The target was 4,4'-diaponeurosporenoate glycosyltransferase from Actinomycetes, possibly a single domain of it.

Target sequence: MNARAHVVIPAHNEEQTLPRLLDALTADAAPGELEIVVVASACTDRTAAVAKAAGTTVLETAVPGKVTALQLGDEVLTGYPRLYVDADVVLSIHDVRALVEALAAPDIAMATPLPLLELDGLGPVVSRAHRAWAQLPSVRQSGVGSGVYALNEQGHALAFPLPDVLADDAWVHRAVPAERKIVVPEARSAVRPAATVRALVRRRARVRLGHRQLDQLGRPAQPGTESGLRTLSQLVRGGAVSVTEAASFSAVVLADRAIARFRRIRGNESEWSTDNTSRLISTHENRAR

Starting minibinder sequence: MTKEEYEQKKEKTYKVIKKNHDEAVKFYKDDGLKFPETFEEFFNLRKDFYYKMIAKAEVFIYK

Structure prediction before any mutation:
């Protein structure tokens, strides 16, 4: 008797966020419906204990890195479809069922939910920037930023084993042909936005660096998935994004570009110089300081 | 970990990478497309990371 879905949750110091996710996955699940593997990597808090108390399979390792965690969890699975779910989003069993159903279509290899932003209590600049982001084609048409991707056996073979990349979700999206991917509008992952402008700029930097790495590895973005100021102006003209929302997002993008240019002028060889330093931005952002 | 255990895990890793590349090639070919990575490119992109992971990762399993 096999589970209907197999879930890998990479978790580094997620004791506060993981319970919401595990509760949502299990609350209305039938017995044996889900196989859940939590990979607690380089944790110093109660993340592993939370996962054990929820009755999930738990892998613990001292080795850091999201790709390390994803690959370790993937290696213990034998069934399909497989869902890779960030520990800090919320996805219910009903969302999982919708993703699984979409993957049953013979020409589909990958399914993603749409992100649902939790904006309550955030300042106006951050909120506006995230509303603009949510309208970008990469989000609306590809499900980028949802923290979730689901693969059947065919999709898995295209993307796994994962290489050592910063943006595993972007790698997977670029590995699966566009006509074999589906955004499932009935499925939503609740995602937490960056709480401050500084955090949002750091997130944009991580995204940019991750995408640059993929370009250098010969896996460029698929046509129609790029997002730039031209795209944003089209969204404003079409009424999907207000001028202030576009201005807020543009300011964040420009701040990121300015910081990156400043670093290049001052000599930025440490950004990509060694194994450990090439991961500093991702590790730093995954560990709140 | 013994030297023999390490070499056995390396061989298992090679087989997994080879299998996945074969499946990716087949999947693209069935759509009339060419998979963009040769096996050598596919393997070399991944091998150093996985060999380091084998050498360093001690994994404790609960449940």
């Amino acid at each position: 008797m096999n589970a209907r879905a197999h879930v890998v949750i990479p978790a580094h110091n997620e004791e506060q966020t993981l319970p919401r996710l595990l509760d949502a996955l299990t609350a209305d699940a039938a017995p044996g419906e889900l196989e859940i593997v939590v990979v607690a990597s380089a944790c110093t808090d109660r993340t592993a204990a939370v996962a054990k108390a929820a009755g999930t399979t738990v892998l613990e390792t001292a080795v850091p890195g999201k790709v390390t965690a994803l690959q370790l969890g993937d290696e213990v699975l034998t069934g399909y479809p497989r869902l890779y779910v960030d520990a800090d989003v919320v996805l219910s069993i009903h969302d999982v069922r919708a993703l699984v159903e979409a993957l049953a279509a013979p020409d589909i290899a990958m399914a993603t939910p749409l992100p649902l932003l939790e904006l309550d209590g955030l300042g106006p600049v951050v909120s506006r920037a995230h509303r603009a982001w949510a309208q970008l084609p990469s989000v609306r048409q590809s499900g980028v930023g949802s923290g979730v991707y689901a693969l059947n056996e065919q999709g898995h073979a295209l993307a796994f084993p994962l290489p050592d990349v910063l943006a595993d979700d972007a790698w997977v999206h670029r590995a699966v042909p566009a006509e074999r991917k589906i955004v499932v509008p009935e499925a939503r992952s609740a995602v937490r936005p960056a709480a401050t402008v500084r955090a949002l700029v750091r997130r944009r930097a991580r995204v940019r660096l991750g995408h640059r790495q993929l370009d250098q590895l010969g896996r460029p973005a698929q046509p129609g998935t790029e997002s730039g100021l031209r795209t944003l102006s089209q969204l404003v003209r079409g009424g999907a994004v207000s001028v202030t929302e576009a201005a807020s997002f543009s300011a964040v993008v420009l701040a990121d570009r300015a910081i990156a240019r400043f670093r290049r002028i001052r000599g930025n060889e440490s950004e990509w110089s060694t194994d450990n330093t090439s991961r500093l931005i991702s590790t730093h952002e995954n560990r709140a300081r | 970990m013994t030297k023999e255990e390490y070499e056995q895990k390396k061989e298992k890793t090679y087989k997994v990478i080879k299998k996945n590349h074969d499946e990716a090639v087949k999947f693209y070919k069935d759509d009339g497309l060419k998979f963009p990575e040769t096996f050598e490119e596919f393997f070399n992109l991944r091998k150093d990371f996985y060999y380091k992971m084998i050498a360093k990762a001690e994994v404790f399993i609960y449940k």

All structures and binding changes reported here were predicted by computation, not observed in experiments.

Step 1 logged two binder mutations, T to F at position 13 and L to R at position 33. Predicted affinity for the target: greatly improved. Neither T13, in the first helix, nor L33, in the following loop, had kept a steady contact with the target. F13 now rested against the target's P161, and R33 formed a salt bridge with its E179. Elsewhere, the binder's K19 gained a salt bridge to the target's E153, while its N20 stopped packing against P161. An aromatic ring suits the nonpolar face of a proline, and arginine complements a carboxylate, so either mutation could have helped; this step did not separate them. Both were carried forward in the running best.

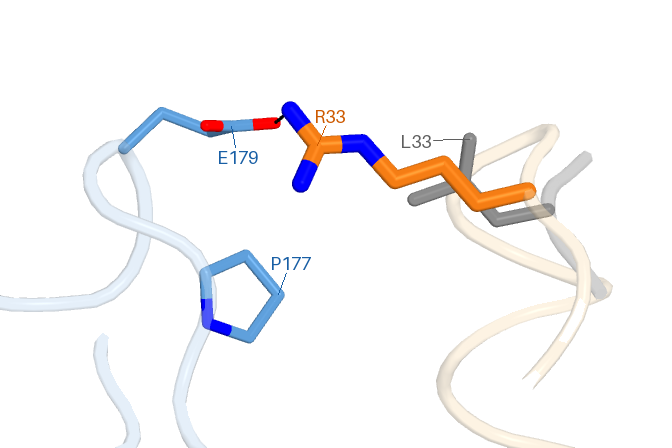
L to R at position 33, with the old side chain in gray, the new one in orange and the target's P177 and E179 in blue. The close-ups each come from a single predicted structure, whose polar contacts are dashed; the text goes by what most predictions agree on, which may be fewer bonds.

Step 2 combined N to E at position 20 with F to G at position 60. Status of the pair: predicted affinity sharply diminished versus the running best. N20, in the first helix, had lain against the target's A157 and hydrogen-bonded to the backbone of its F160. F60, in the binder's strand, had paired backbone to backbone with the target's E60. The variant could not be placed reliably on the target, leaving no new contacts to read. Glutamate cannot donate a hydrogen bond as the asparagine amide can, and glycine tends to destabilize strands, so either might have contributed. Neither was kept.

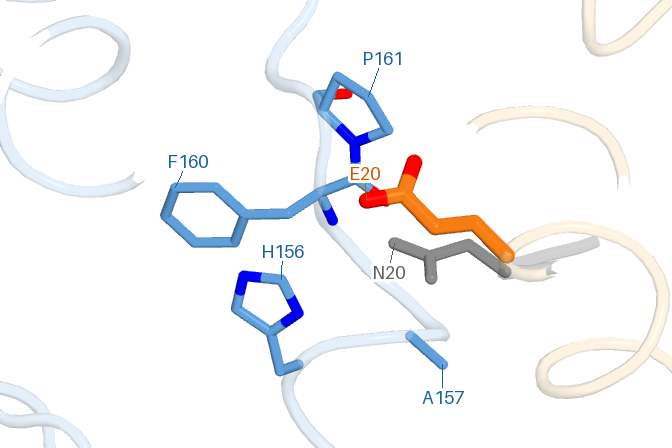
N to E at position 20, with the variant laid onto the earlier design's pose beside the target's H156, A157, F160 and P161.

Step 3 changed E to V at position 58. The variant's modelled grip on the target was about as tight as before. In the loop leading into the binder's strand, E58 had made a backbone hydrogen bond to the target's T61. Valine only grazed the target's E60, T61 and A62, and the binder's Y50 lost its packing against the target's Q71. Neither lost contact appeared essential, and the running best stayed as it was.

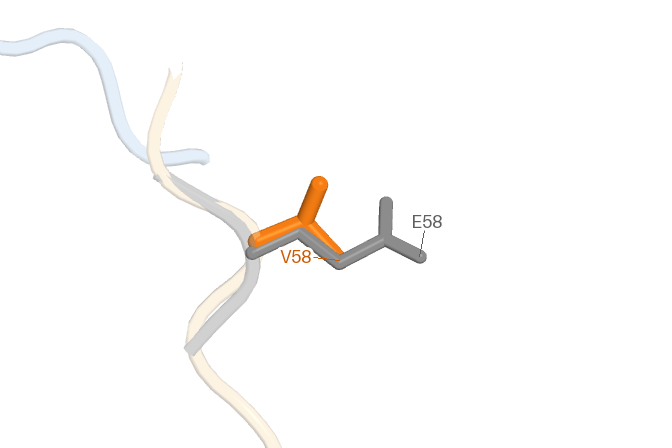
E to V at position 58, with no target residue near enough to be drawn.

Step 4 logged A to F at position 57 and F to Y at position 60. Computed affinity for the target: much worsened. The small loop residue A57 had sat just within reach of the target's T61, V63 and L72, whereas F57 found no lasting contact. Y60 preserved the backbone hydrogen bond with the target's E60, but the binder's M53 came away from the target's T68. A bulky ring at position 57 may have failed to fit and disturbed the end of the second helix, although neither mutation was tested alone. Both were dropped.

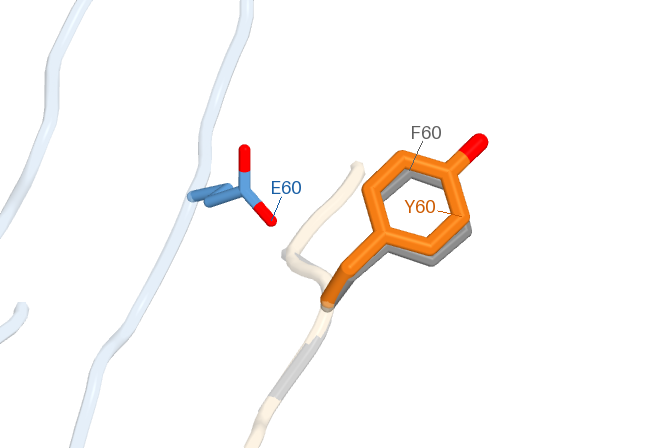
F to Y at position 60, shown with the target's E60.

Step 5 introduced I to L at position 17. Status of the mutation: predicted affinity improved over the running best. Both side chains reached from the first helix to the target's P161, and with leucine present the binder's V16 packed there too. Leucine branches farther from the backbone than isoleucine and generally sits more comfortably in a helix, which may have let this turn settle around the proline. L17 was carried forward.

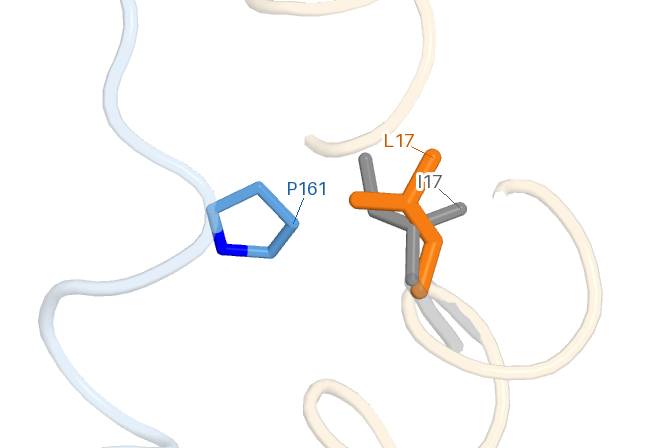
I to L at position 17, shown with the target's P161.

Step 6 changed R to V at position 46, in the second helix. The variant's predicted grip was neither clearly tighter nor looser. R46 had hydrogen-bonded to the backbone of the target's P161 and packed against P161 and P163, but it had also been near the positive charge of the target's R219. Valine retained only the P163 contact. The binder's V16 left P161, while its Y50 regained the target's Q71. Relief of the charge repulsion may have helped offset the lost contacts. The running best kept R46.

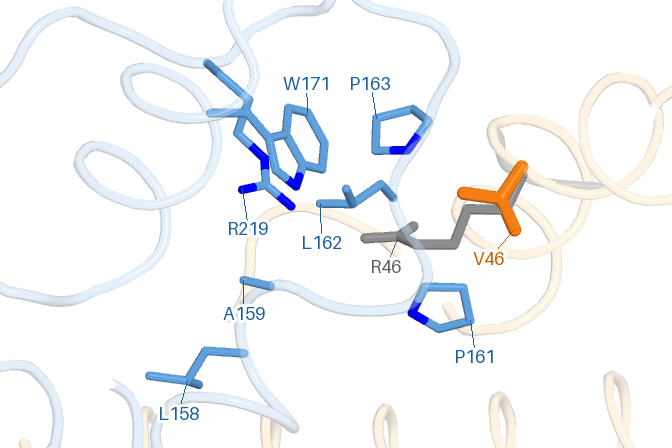
R to V at position 46, among the target's L158, A159, P161, L162, P163, W171 and R219.

Step 7 logged E to I at position 23. Predicted affinity for the target: improved. E23, in the first helix, had touched the target's A157 while holding a negative charge close to its E153. Isoleucine packed against E153, Q154 and A157 along that target helix, so the likely benefit was an exchange of repulsion for nonpolar contact. Elsewhere, the binder's Y50 regained the target's Q71, and its R46 was no longer close to the target's R219. The binder's A24 lost contact with the target's L158, and its Y28 lost a hydrogen bond to the target's backbone at A175. I23 joined the running best.

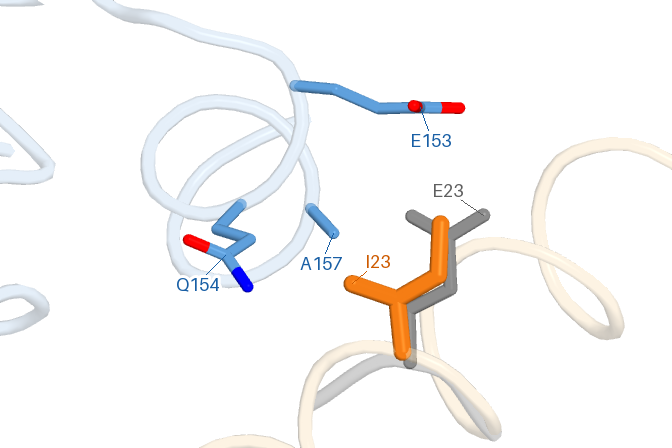
E to I at position 23, shown with the target's E153, Q154 and A157.

Step 8 introduced E to N at position 58. Status of the mutation: computed affinity roughly retained from the running best. The backbone hydrogen bond to the target's T61 gave way to a glancing contact with its E60. The binder's A24 and Y28 recovered their contacts with the target's L158 and A175, while its Y50 slipped off Q71. As with valine, the loop seemed to manage without glutamate. The mutation was not adopted.

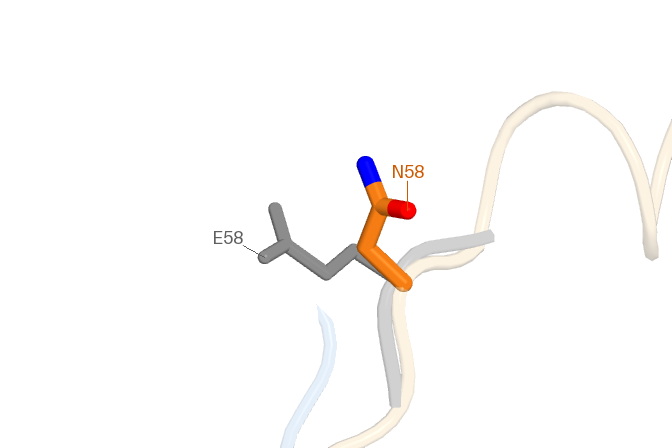
E to N at position 58, with no target residue within drawing distance.

Step 9 changed F to K at position 60. The variant's modelled hold on the target was essentially unchanged. Lysine made the same backbone hydrogen bond with the target's E60 and formed no salt bridge with it, despite the opposite charge. The binder's Y50 again lost the target's Q71. This suggested that position 60 contributed mainly through its backbone. The running best kept F60.

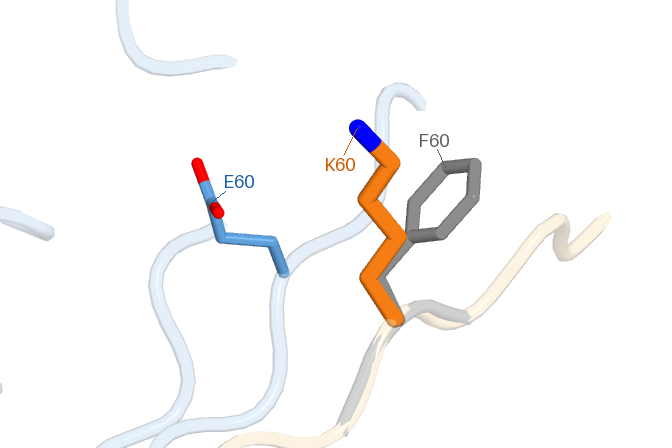
F to K at position 60, beside the target's E60.

Step 10 logged R to L at position 46. Expected affinity for the target: worsened. Leucine still packed against the target's P161 and P163 but could not supply arginine's hydrogen bond to the P161 backbone. The binder's V16 lost P161, and its F49 replaced its L45 against P163. The missing hydrogen bond was an incomplete explanation, since valine had also lacked it without a clear penalty. Leucine's shape may have displaced its neighbours, or arginine may have become more valuable once it was clear of the target's R219 after step 7. R46 stayed.

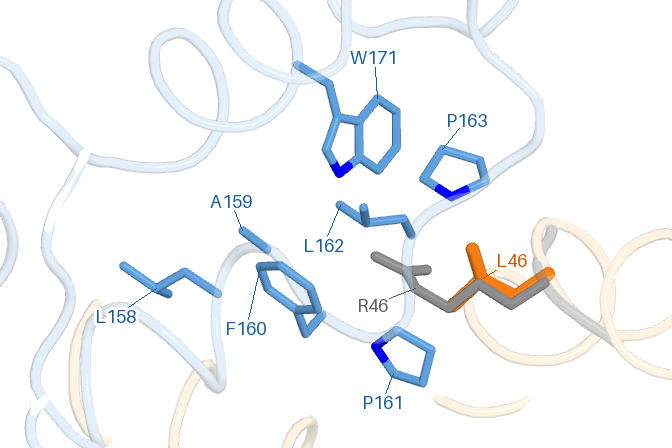
R to L at position 46, among the target's L158, A159, F160, P161, L162, P163 and W171.

Step 11 introduced F to S at position 60. Status of the mutation: predicted affinity about level with the running best. The strand's backbone hydrogen bond to the target's E60 persisted, and no other contact changed. That a small polar residue could stand in for a large ring was further evidence that this side chain did little at the interface. Serine was not carried forward.

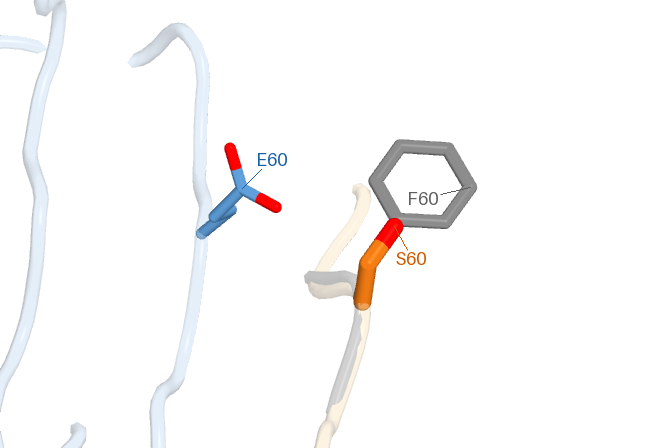
F to S at position 60, shown with the target's E60.

Step 12 paired R to L at position 33 with F to D at position 60. The variant's computed grip was much the same as before. Restoring leucine removed the salt bridge to the target's E179 and left only a faint contact with its P177. Aspartate kept the backbone pairing with the target's E60, and the binder's Y28 regained its hydrogen bond to the target's A175 backbone. Unless these changes compensated for one another, the salt bridge was dispensable, which pointed tentatively to F13 as the larger contributor in step 1. The running best was unchanged.

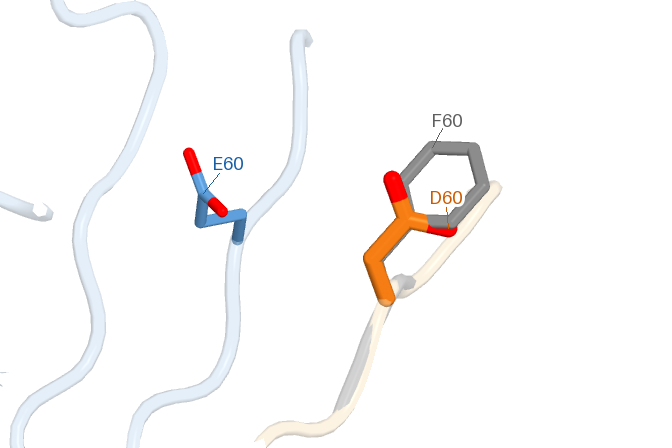
F to D at position 60, next to the target's E60.

Step 13 logged E to K at position 58 and F to T at position 60. Predicted affinity for the target: broadly maintained. K58 brushed the target's E60 and T61 without the earlier backbone hydrogen bond, while T60 preserved the strand pairing with E60. The binder's Y28 bonded to the target's A175 backbone, its A57 settled against the target's L72, and its Y50 left Q71. Even a charge reversal in this loop appeared tolerable. Neither mutation was kept.

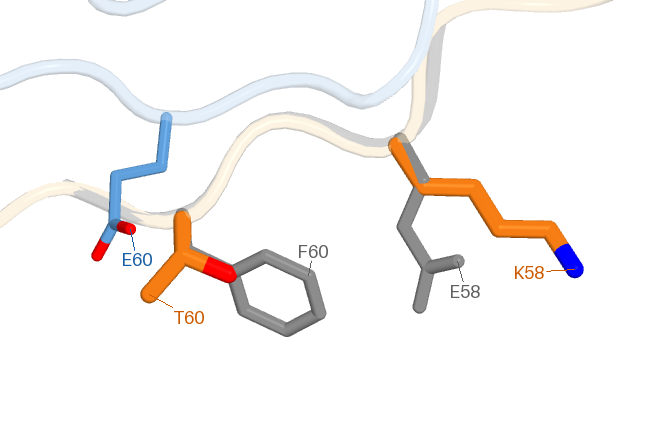
F to T at position 60 and E to K at position 58, shown with the target's E60.

Step 14 combined L to M at position 17 with F to W at position 27, both in the first helix. Status of the pair: modelled affinity approximately retained from the running best. Methionine lay against the target's P161 as leucine had. Tryptophan kept phenylalanine's contacts with the target's A109, Q154, L158 and R180 but lost P177, and the binder's Y50 lost the target's Q71. Both sites remained hydrophobic, which may explain why so little changed. The pair was not adopted.

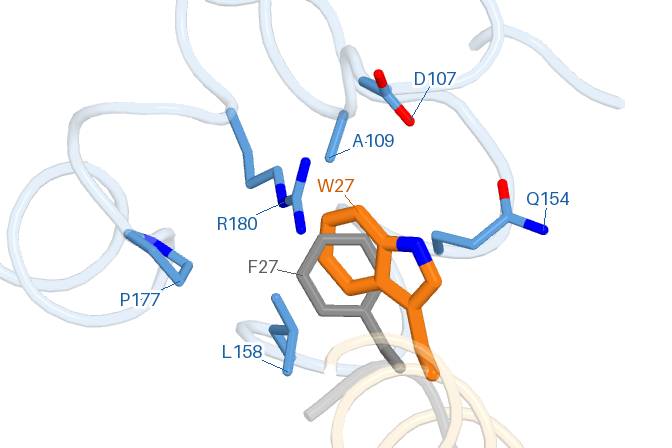
F to W at position 27, among the target's D107, A109, Q154, L158, P177 and R180.

The best design overall was the running best from step 7, predicted to bind far better than the start and with a confidently modelled interface. It carried T to F at position 13, I to L at position 17, E to I at position 23 and L to R at position 33.

Final sequence: MTKEEYEQKKEKFYKVLKKNHDIAVKFYKDDGRKFPETFEEFFNLRKDFYYKMIAKAEVFIYK

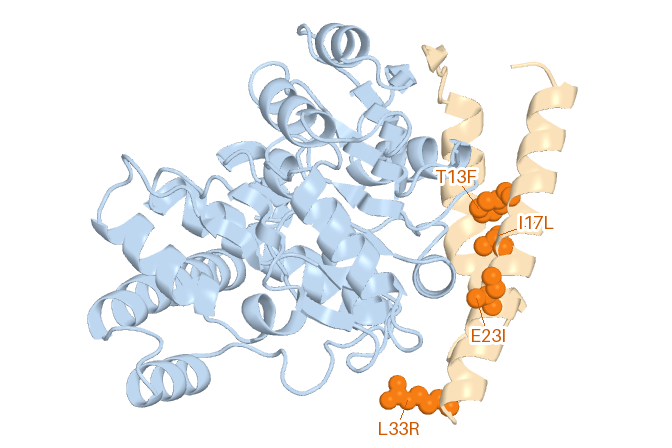
The whole final complex, with the target in pale blue, the binder in pale orange and the side chains that differ from the start as orange spheres.

The predictions favored a first helix with nonpolar side chains around the target's P161, supplied by F13, V16 and L17, with leucine preferred to isoleucine at position 17. They also favored a nonpolar residue over an acid at position 23, beside the target's E153. In the best design, the binder's aromatic F27, Y28 and F35 covered the target's L158, and its N20 and R46 hydrogen-bonded to the target's backbone at F160 and P161. The binder's L45, F49, Y50 and M53 extended the packing, and its strand paired with the target's V58 and E60, although most of these positions were never varied.

Binder positions 58 and 60 accepted varied side chains, and the salt bridge from position 33 appeared optional. The predictions disfavored leucine at position 46 and, more strongly, two combinations: glutamate at 20 with glycine at 60, and phenylalanine at 57 with tyrosine at 60.